How can one small protein cover greasy side chains on a helix, satisfy the backbone of an exposed strand, and accommodate the charges around both? This is the problem posed to a 90-residue minibinder by a DUF2794 domain-containing protein from Alphaproteobacteria. All structures and outcomes here are computed predictions, not experimental measurements.

Target sequence: MTEQPSSNFFNVKIRSQNRLAAVFPVQFSRRELNDILSIYGTGVINGEWRDYAIDHLGDRAIFSIFRRSSEVPLYRVEKHPALEKRQGLYSVITATGLILKRGHELKNVLKVFDKRKFRVVE

Starting binder: SREEAVERFKEYLLRLYDALPEDVEPVLQELAALAAELEVNARYSDDGGVTTYYIFRDEDGEYRGRREVRPADPDDPVAEILAEAEEEEQ

This is the structural model for those sequences.
């Protein structure tokens, strides 16, 4: 690549393509974040989830859902553009790396959480 | 109510998401107040992990909002991105 990106953490791939994509991380749109936060909020209300983290990375955006932030995340909601032409842009992944659902539309992928509304025991 | 607090917390997270740097502190203070009510801790990393916002309970039990700028970390997702990109060959 003809330019020499700074040693900035964002410059990972601009040197091969002189692309600003590595400078501008993958982000959830406001609508996407709103949809994720709506599902997350129901988990907070019912006491199943306490903490979360949002990471905007060069190759993906991740919303991590924790019981407590001192533990591994229970779930991750990912937006991963490199996968858009394959199994889909969005996925929900468990702590063990199991992909519970992936797809092209976030609201459909988030429906995997509808089961969490089941009572533990009546 | 807890439902009202959750909705306001969501609203302020979206405001933080859109906030200009000079507007961040009031949003973080409001988030800390809501987090105290909900007992929620939160982390939001922006700029590929360079800037991180924390909502957390400190050692005195008080909830706080904080912005931190971090230097590069070998375990940083940015470092992983760099390794992936170099595998593409120049």
């Amino acid at each position: 690549m003809t330019e020499q990106p700074s040693s900035n953490f964002f410059n990972v791939k601009i040197r091969s393509q002189n692309r600003l994509a590595a400078v501008f991380p993958v982000q959830f749109s406001r609508r996407e974040l709103n949809d994720i936060l709506s599902i997350y909020g129901t988990g907070v209300i019912n006491g199943e989830w306490r903490d979360y983290a949002i990471d905007h990375l060069g190759d993906r955006a991740i919303f991590s859902i924790f019981r407590r932030s001192s533990e591994v995340p229970l779930y991750r909601v990912e937006k991963h553009p490199a996968l858009e032409k394959r199994q889909g842009l969005y996925s929900v992944i468990t702590a063990t790396g199991l992909i519970l659902k992936r797809g092209h539309e976030l609201k459909n992928v988030l429906k995997v959480f509808d089961k969490r509304k089941f009572r533990v025991v009546e | 109510s807890r439902e009202e607090a959750v909705e306001r917390f969501k609203e302020y997270l979206l405001r933080l998401y859109d906030a200009l740097p000079e507007d961040v502190e009031p949003v973080l203070q409001e988030l800390a107040a809501l987090a105290a009510e909900l007992e929620v801790n939160a982390r939001y990393s922006d700029d590929g992990g360079v800037t991180t916002y924390y909502i957390f309970r400190d050692e005195d039990g008080e909830y706080r909002g904080r912005r931190e700028v971090r230097p590069a970390d070998p375990d940083d997702p940015v470092a992983e991105i760099l390794a992936e990109a170099e595998e593409e060959e120049q």

Each mutant is built on and compared with the current lead, initially the starting binder. Residues belong to the binder unless marked as the target's.

Q: Leu38, in helix 2, grazes target Arg50. What does Leu38Arg do?

A: It is predicted to be severely damaging. No reliable bound structure emerges, so contacts cannot explain the result, though repulsion from target Arg50 or disturbed binder folding is plausible.

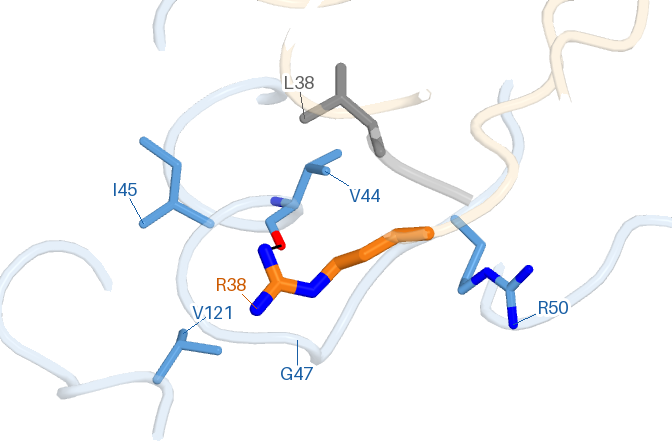
Leu38Arg near target Val44, Ile45 and Arg50, with the old side chain gray, the new one orange and target residues blue. Throughout, dashed lines are the polar contacts of just the one model drawn; a bond that most other predictions lack is treated as absent in the text.

Q: In a loop, Asp46 hydrogen-bonds to target Gln27 and Asp47 brushes target Pro25. How do Asp46Glu and Asp47Pro fare together?

A: The mutant is expected to be a much stronger binder and becomes the current lead. The binder repositions, with Glu46 grazing target His56 and Pro47 resting against target Pro25, Gln27 and His56. Proline may stiffen the loop while covering this patch, but neither change can be credited alone.

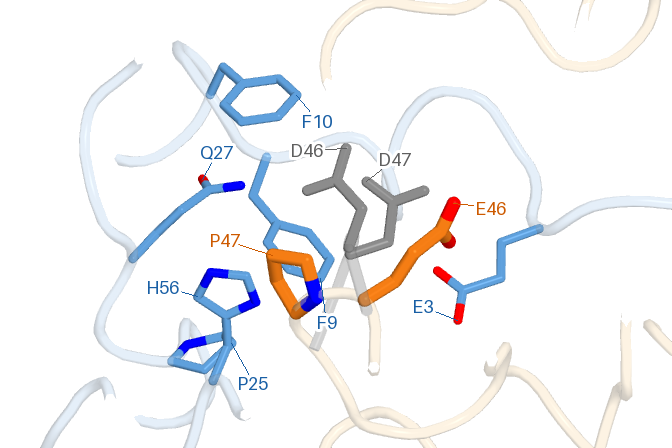
Asp46Glu and Asp47Pro with target Pro25, Gln27 and His56.

Q: Lys10 in helix 1 contacts target Leu37 and Ser38, while Arg43 in strand 1 lies against target Ala53 and forms a salt bridge with target Asp55. What follows from Lys10Leu with Arg43Glu?

A: The pair is predicted to weaken binding greatly. Leu10 meets target Leu37 and Tyr40, and Glu43 keeps the strand pairing but puts negative charge beside target Asp55. Repulsion is a likely cause, although Leu10 may contribute.

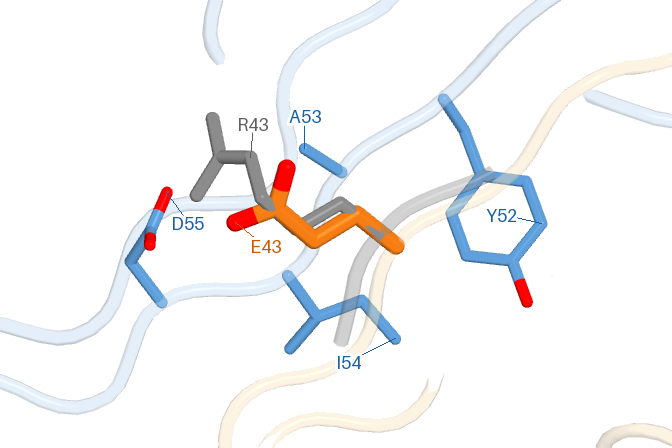
Arg43Glu with target Tyr52, Ala53, Ile54 and Asp55.

Q: Leu13, in helix 1, sits against target Leu37 and Tyr52. Does Leu13Ile matter?

A: It far outperforms the current lead in silico and is carried forward. Ile13 has the same partners, but the binder shifts and Tyr17 gains a hydrogen bond to target His56. Branching closer to the backbone may seat the helix better on this hydrophobic patch.

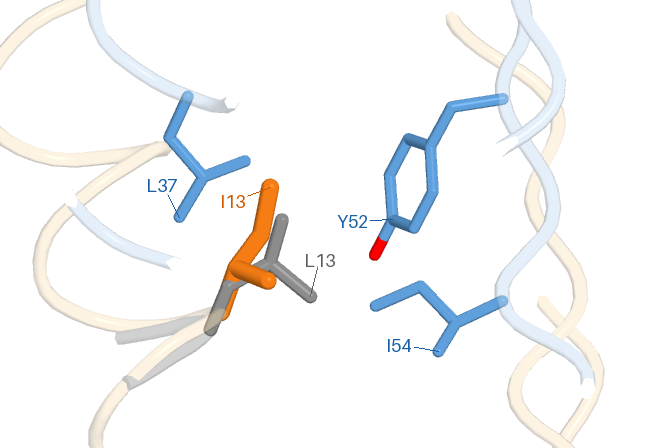
Leu13Ile with target Leu37, Tyr52 and Ile54.

Q: Ser45, in strand 1, hydrogen-bonds to target Asp55 and, through its backbone, to target Ile54 and His56. What about Ser45Leu?

A: It is predicted to be tolerated, without displacing the current lead. The bond to target Asp55 disappears, but backbone pairing now includes target His56, which may compensate.

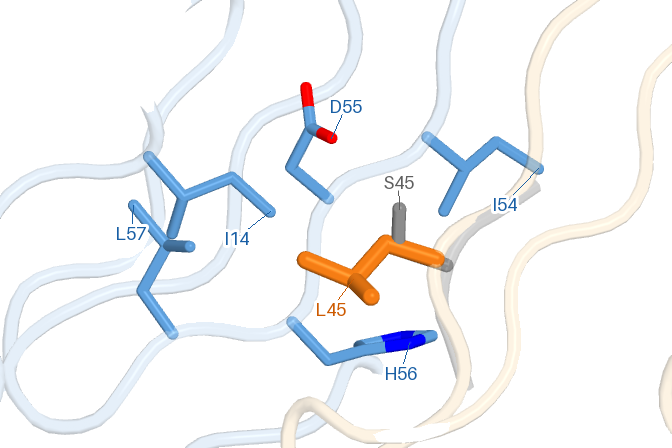
Ser45Leu with target Ile54, Asp55, His56 and Leu57.

Q: Tyr17 in helix 1 hydrogen-bonds to the backbone of target Phe28 and contacts target Leu33 and His56; Ala42 in strand 1 touches target Tyr52. How does Tyr17His with Ala42Gly compare?

A: The pair is predicted to be advantageous and joins the current lead. His17 keeps the bond to target Phe28 and nestles against target Arg30 and Leu33, while Gly42 hardly reaches target Tyr52. The smaller ring may fit better, but the two effects are not separated.

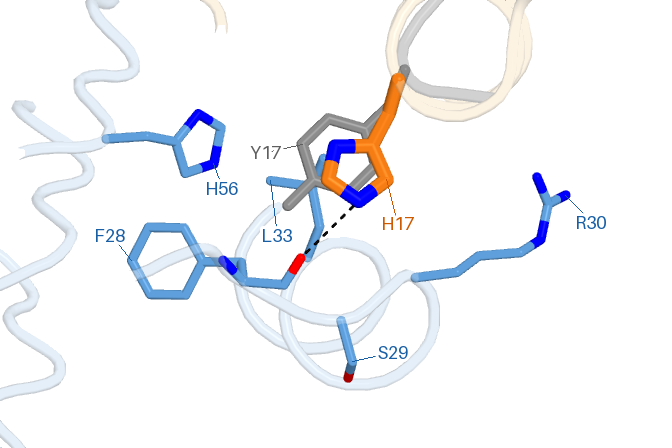
Tyr17His with target Phe28, Arg30, Leu33 and His56.

Q: Loop residue Glu39 lightly touches target Arg50 and Asp51. What happens with Glu39Gly?

A: Predicted binding is about the same, and the current lead stays. Gly39 is equally peripheral, suggesting that the glutamate adds little here.

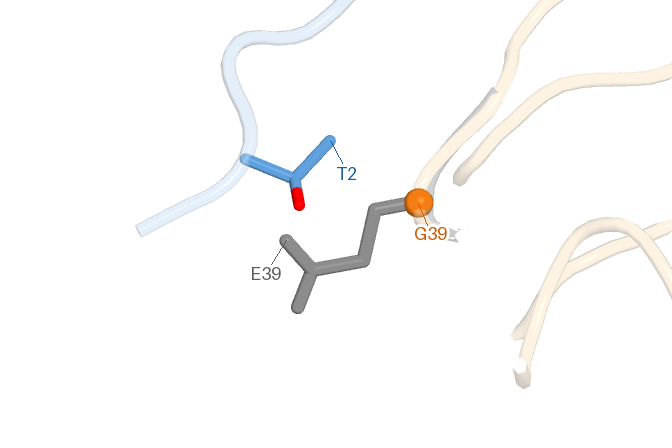
Glu39Gly with target Thr2.

Q: Glu39 remains at the rim, and Arg43 still engages target Ala53 and Asp55. What do Glu39Ala and Arg43Ala do?

A: This mutant is disfavored by the calculation. Ala39 makes a backbone hydrogen bond to target Arg50, while Ala43 keeps the strand pairing but loses both side-chain contacts. Since position 39 accepts glycine, shortening residue 43 is the likelier cause.

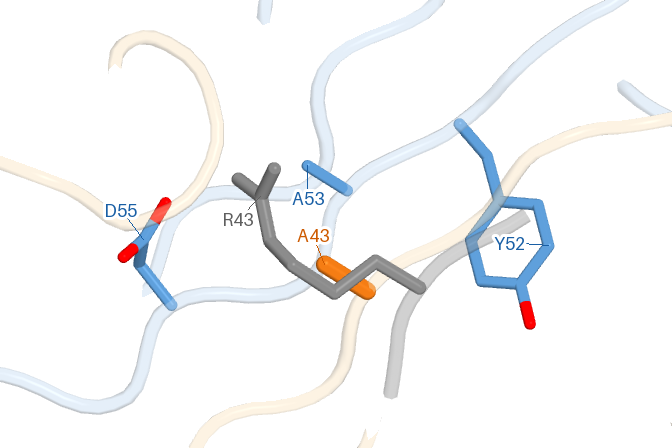
Arg43Ala with target Tyr52, Ala53 and Asp55.

Q: In helix 1, Glu3 touches target Ile45 and Lys10 touches target Leu37. How do Glu3Trp and Lys10Val fare?

A: The calculation shows no real preference, so neither is kept. Both new residues retain those partners, suggesting that the original side chains already supply enough nonpolar surface.

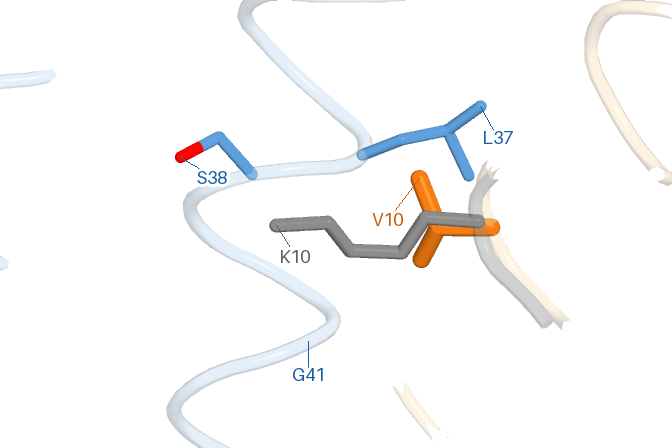
Lys10Val with target Leu37, Ser38 and Gly41.

Q: Pro47 covers target Pro25, Gln27 and His56. What comes of the reversal Pro47Asp?

A: It is predicted to be tolerated, though Pro47 stays. Asp47 only skims the target, while the shifted binder gains contacts through Asn41 and Arg43. These may offset the lost packing, and proline appears dispensable in this background.

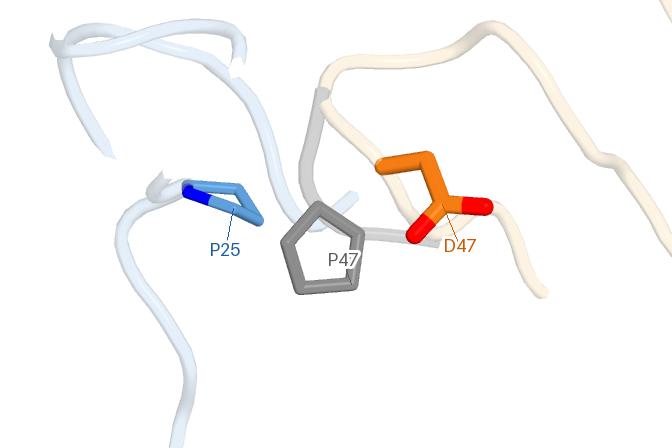
Pro47Asp with target Pro25.

Q: Lys10 leans on target Leu37. What is the effect of Lys10His?

A: The mutant runs level with the current lead in silico and is set aside. His10 adds a hydrogen bond to target Asn34 and contact with target Ser38. An exposed hydrogen bond may merely replace one to water.

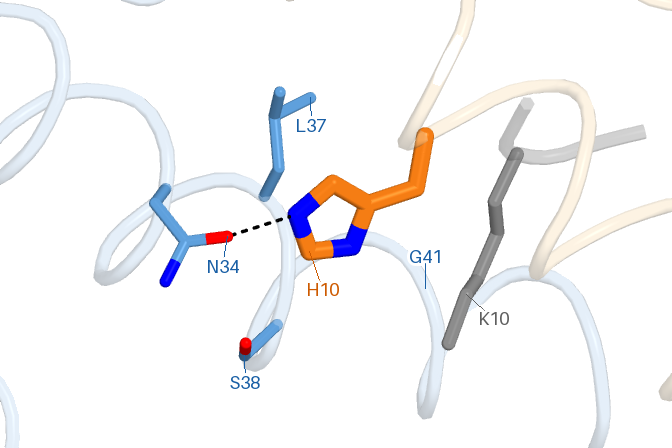
Lys10His with target Asn34, Leu37 and Ser38.

Q: Val6 in helix 1 covers target Gly41, Val44 and Ile45; Asn41 in strand 1 contacts target Asp51 and pairs with target Tyr52. What about Val6Ala with Asn41Arg?

A: Expected binding hardly moves, and neither change is retained. Ala6 reaches only target Ile45, while Arg41 forms a salt bridge with target Asp51. A loss and a gain may cancel, or both may be small.

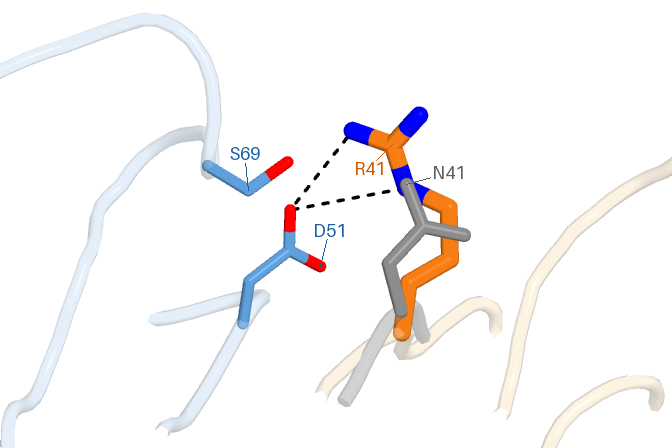
Asn41Arg with target Asp51 and Ser69.

Q: Val6 lies on that same helical patch, while Glu80 in helix 3 has no consistent target partner. How do Val6Leu and Glu80Trp compare?

A: They are predicted to be neutral and are not kept. Leu6 touches the same three residues as valine, and Trp80 finds no lasting contact, so the extra bulk apparently adds little.

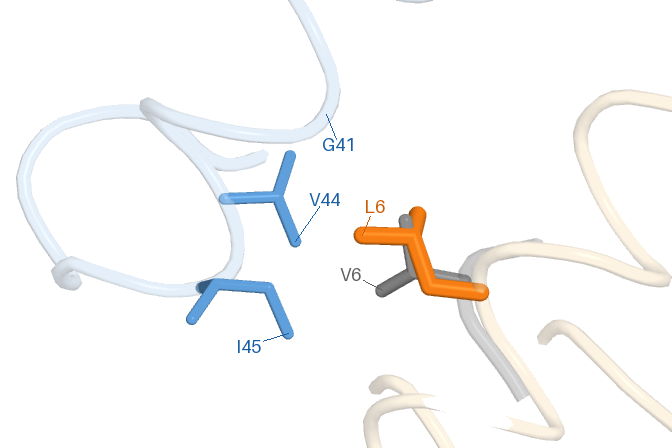
Val6Leu with target Gly41, Val44 and Ile45.

Q: Glu46 just reaches target His56. What does the reversal Glu46Asp do?

A: Computed binding is similar, and Glu46 remains. Asp46 makes the same faint contact, while Gly48 gains a backbone bond to target His56. Either earlier loop change can thus be undone singly here, leaving the source of their joint benefit unresolved.

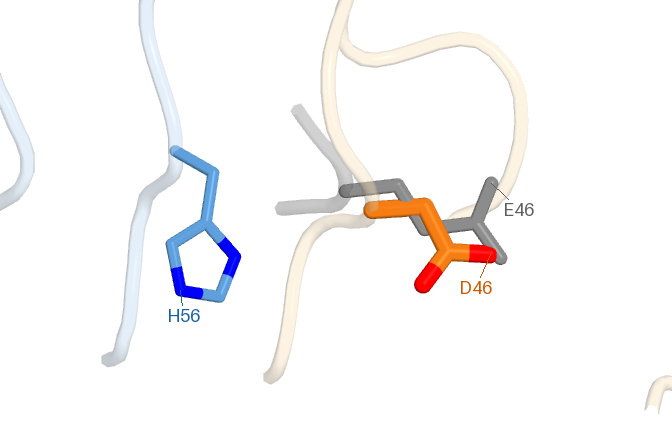
Glu46Asp with target His56.

Q: With Lys10 against target Leu37 and Glu46 near target His56, what follows from Lys10Arg and Glu46Gln?

A: The pair is predicted to be tolerated but is not adopted. Arg10 touches target Leu37 and Ser38, and Gln46 stays marginal, suggesting that position 46 needs no negative charge.

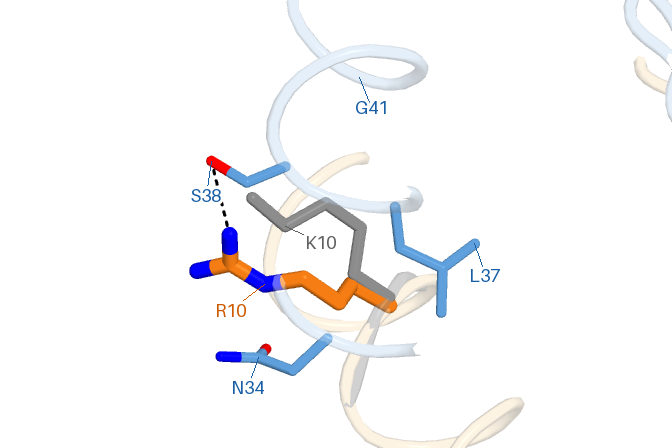
Lys10Arg with target Asn34, Leu37 and Ser38.

Q: Asn41 bonds through its backbone to target Asp51 and Tyr52, and Glu88 in helix 3 lacks a regular target contact. How do Asn41Phe and Glu88Asp fare?

A: They are neither favored nor disfavored by the calculation, so the current lead stands. Phe41 preserves those bonds and Asp88 remains uninvolved. Position 41 seems to contribute mainly its backbone.

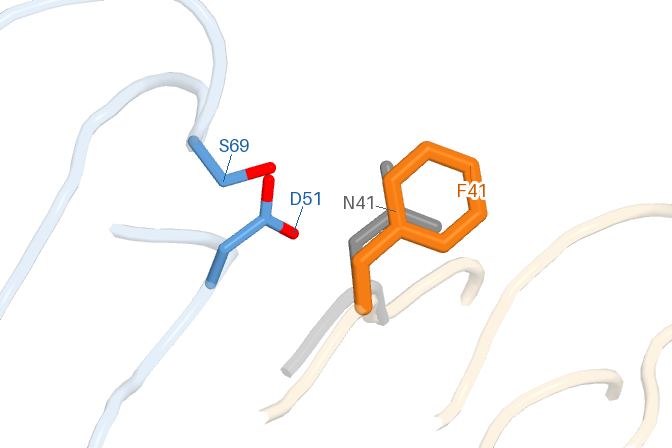
Asn41Phe with target Asp51 and Ser69.

Q: Val6 meets target Gly41, Val44 and Ile45, and Arg43 meets target Ala53 and Asp55. What happens with Val6Tyr and Arg43Val?

A: The mutant is expected to bind about equally well and is not carried forward. Tyr6 hydrogen-bonds to the backbone of target Leu37 and Gly41. Val43 loses the salt bridge but, unlike alanine, still covers target Ala53. That packing may suffice when there is no repelling charge, or Tyr6 may be compensating.

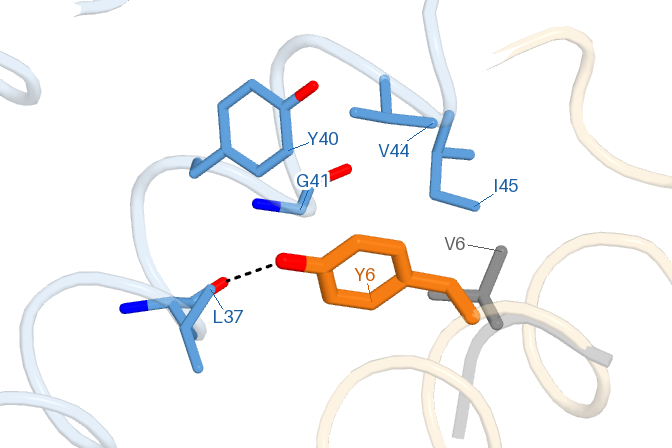
Val6Tyr with target Leu37, Tyr40, Gly41 and Val44.

Q: Arg2 in helix 1 hydrogen-bonds to the backbone of target Val44, and Ser45 bonds to target Asp55. What do Arg2Phe and Ser45Phe do?

A: The mutant roughly ties in silico, leaving the current lead in place. Phe2 rests on target Val44, and Phe45 lies over target Asp55 and Leu57 with strand pairing intact. New packing may simply balance lost hydrogen bonds.

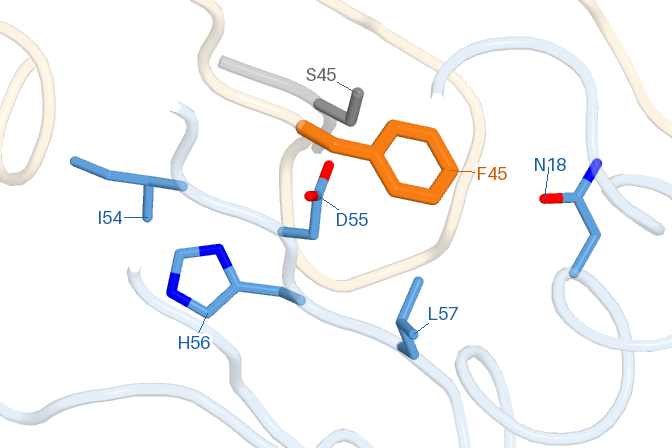
Ser45Phe with target Ile54, Asp55, His56 and Leu57.

Q: Leu14 in helix 1 sits among target Arg30, Leu33, Asn34 and Leu37, and Pro47 contacts target Pro25, Gln27 and His56. How does Leu14Asp with Pro47Phe compare?

A: It is expected to be a weaker binder. Asp14 forms a salt bridge with target Arg30 but loses the other three partners, and Phe47 moves to target Leu20 and Phe24. Losing leucine's hydrophobic coverage is a likely cost, though the loop change may share the blame.

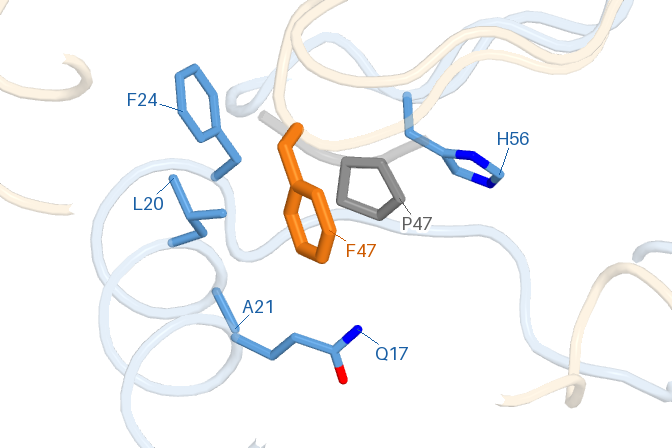
Pro47Phe with target Leu20, Phe24 and His56.

The best design overall carries Leu13Ile, Tyr17His, Ala42Gly, Asp46Glu and Asp47Pro. It far outperforms the starting binder in silico, and its interface is predicted with confidence.

Final sequence: SREEAVERFKEYILRLHDALPEDVEPVLQELAALAAELEVNGRYSEPGGVTTYYIFRDEDGEYRGRREVRPADPDDPVAEILAEAEEEEQ

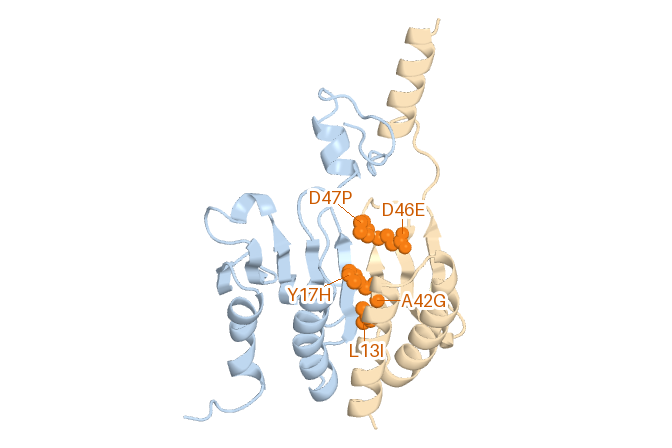
The final complex, with the target pale blue, the binder pale orange and side chains that differ from the start as orange spheres.

The predictions favor a binder that lays a helix across the target's hydrophobic patch and pairs a strand with the target's exposed edge. On the helix, they favor isoleucine at position 13 against target Leu37 and Tyr52, and probably a nonpolar residue such as leucine at 14. At 17, the favored design has a compact ring that hydrogen-bonds to target Phe28, accompanied by Gly42. Phe9 against target Tyr52 and Asp18 paired with target Arg30 complete this face, though neither is varied.

On the strand, positions 41, 43 and 45 supply backbone hydrogen bonds. Positions 41 and 45 accept diverse side chains, whereas 43 appears to prefer one that covers target Ala53 without repelling target Asp55. Glu46 and Pro47 are favored as a pair, and positions 6 and 10 accept several replacements without gain. The predictions argue against arginine at 38 and, less certainly because the changes come in pairs, against aspartate at 14 and glutamate or alanine at 43.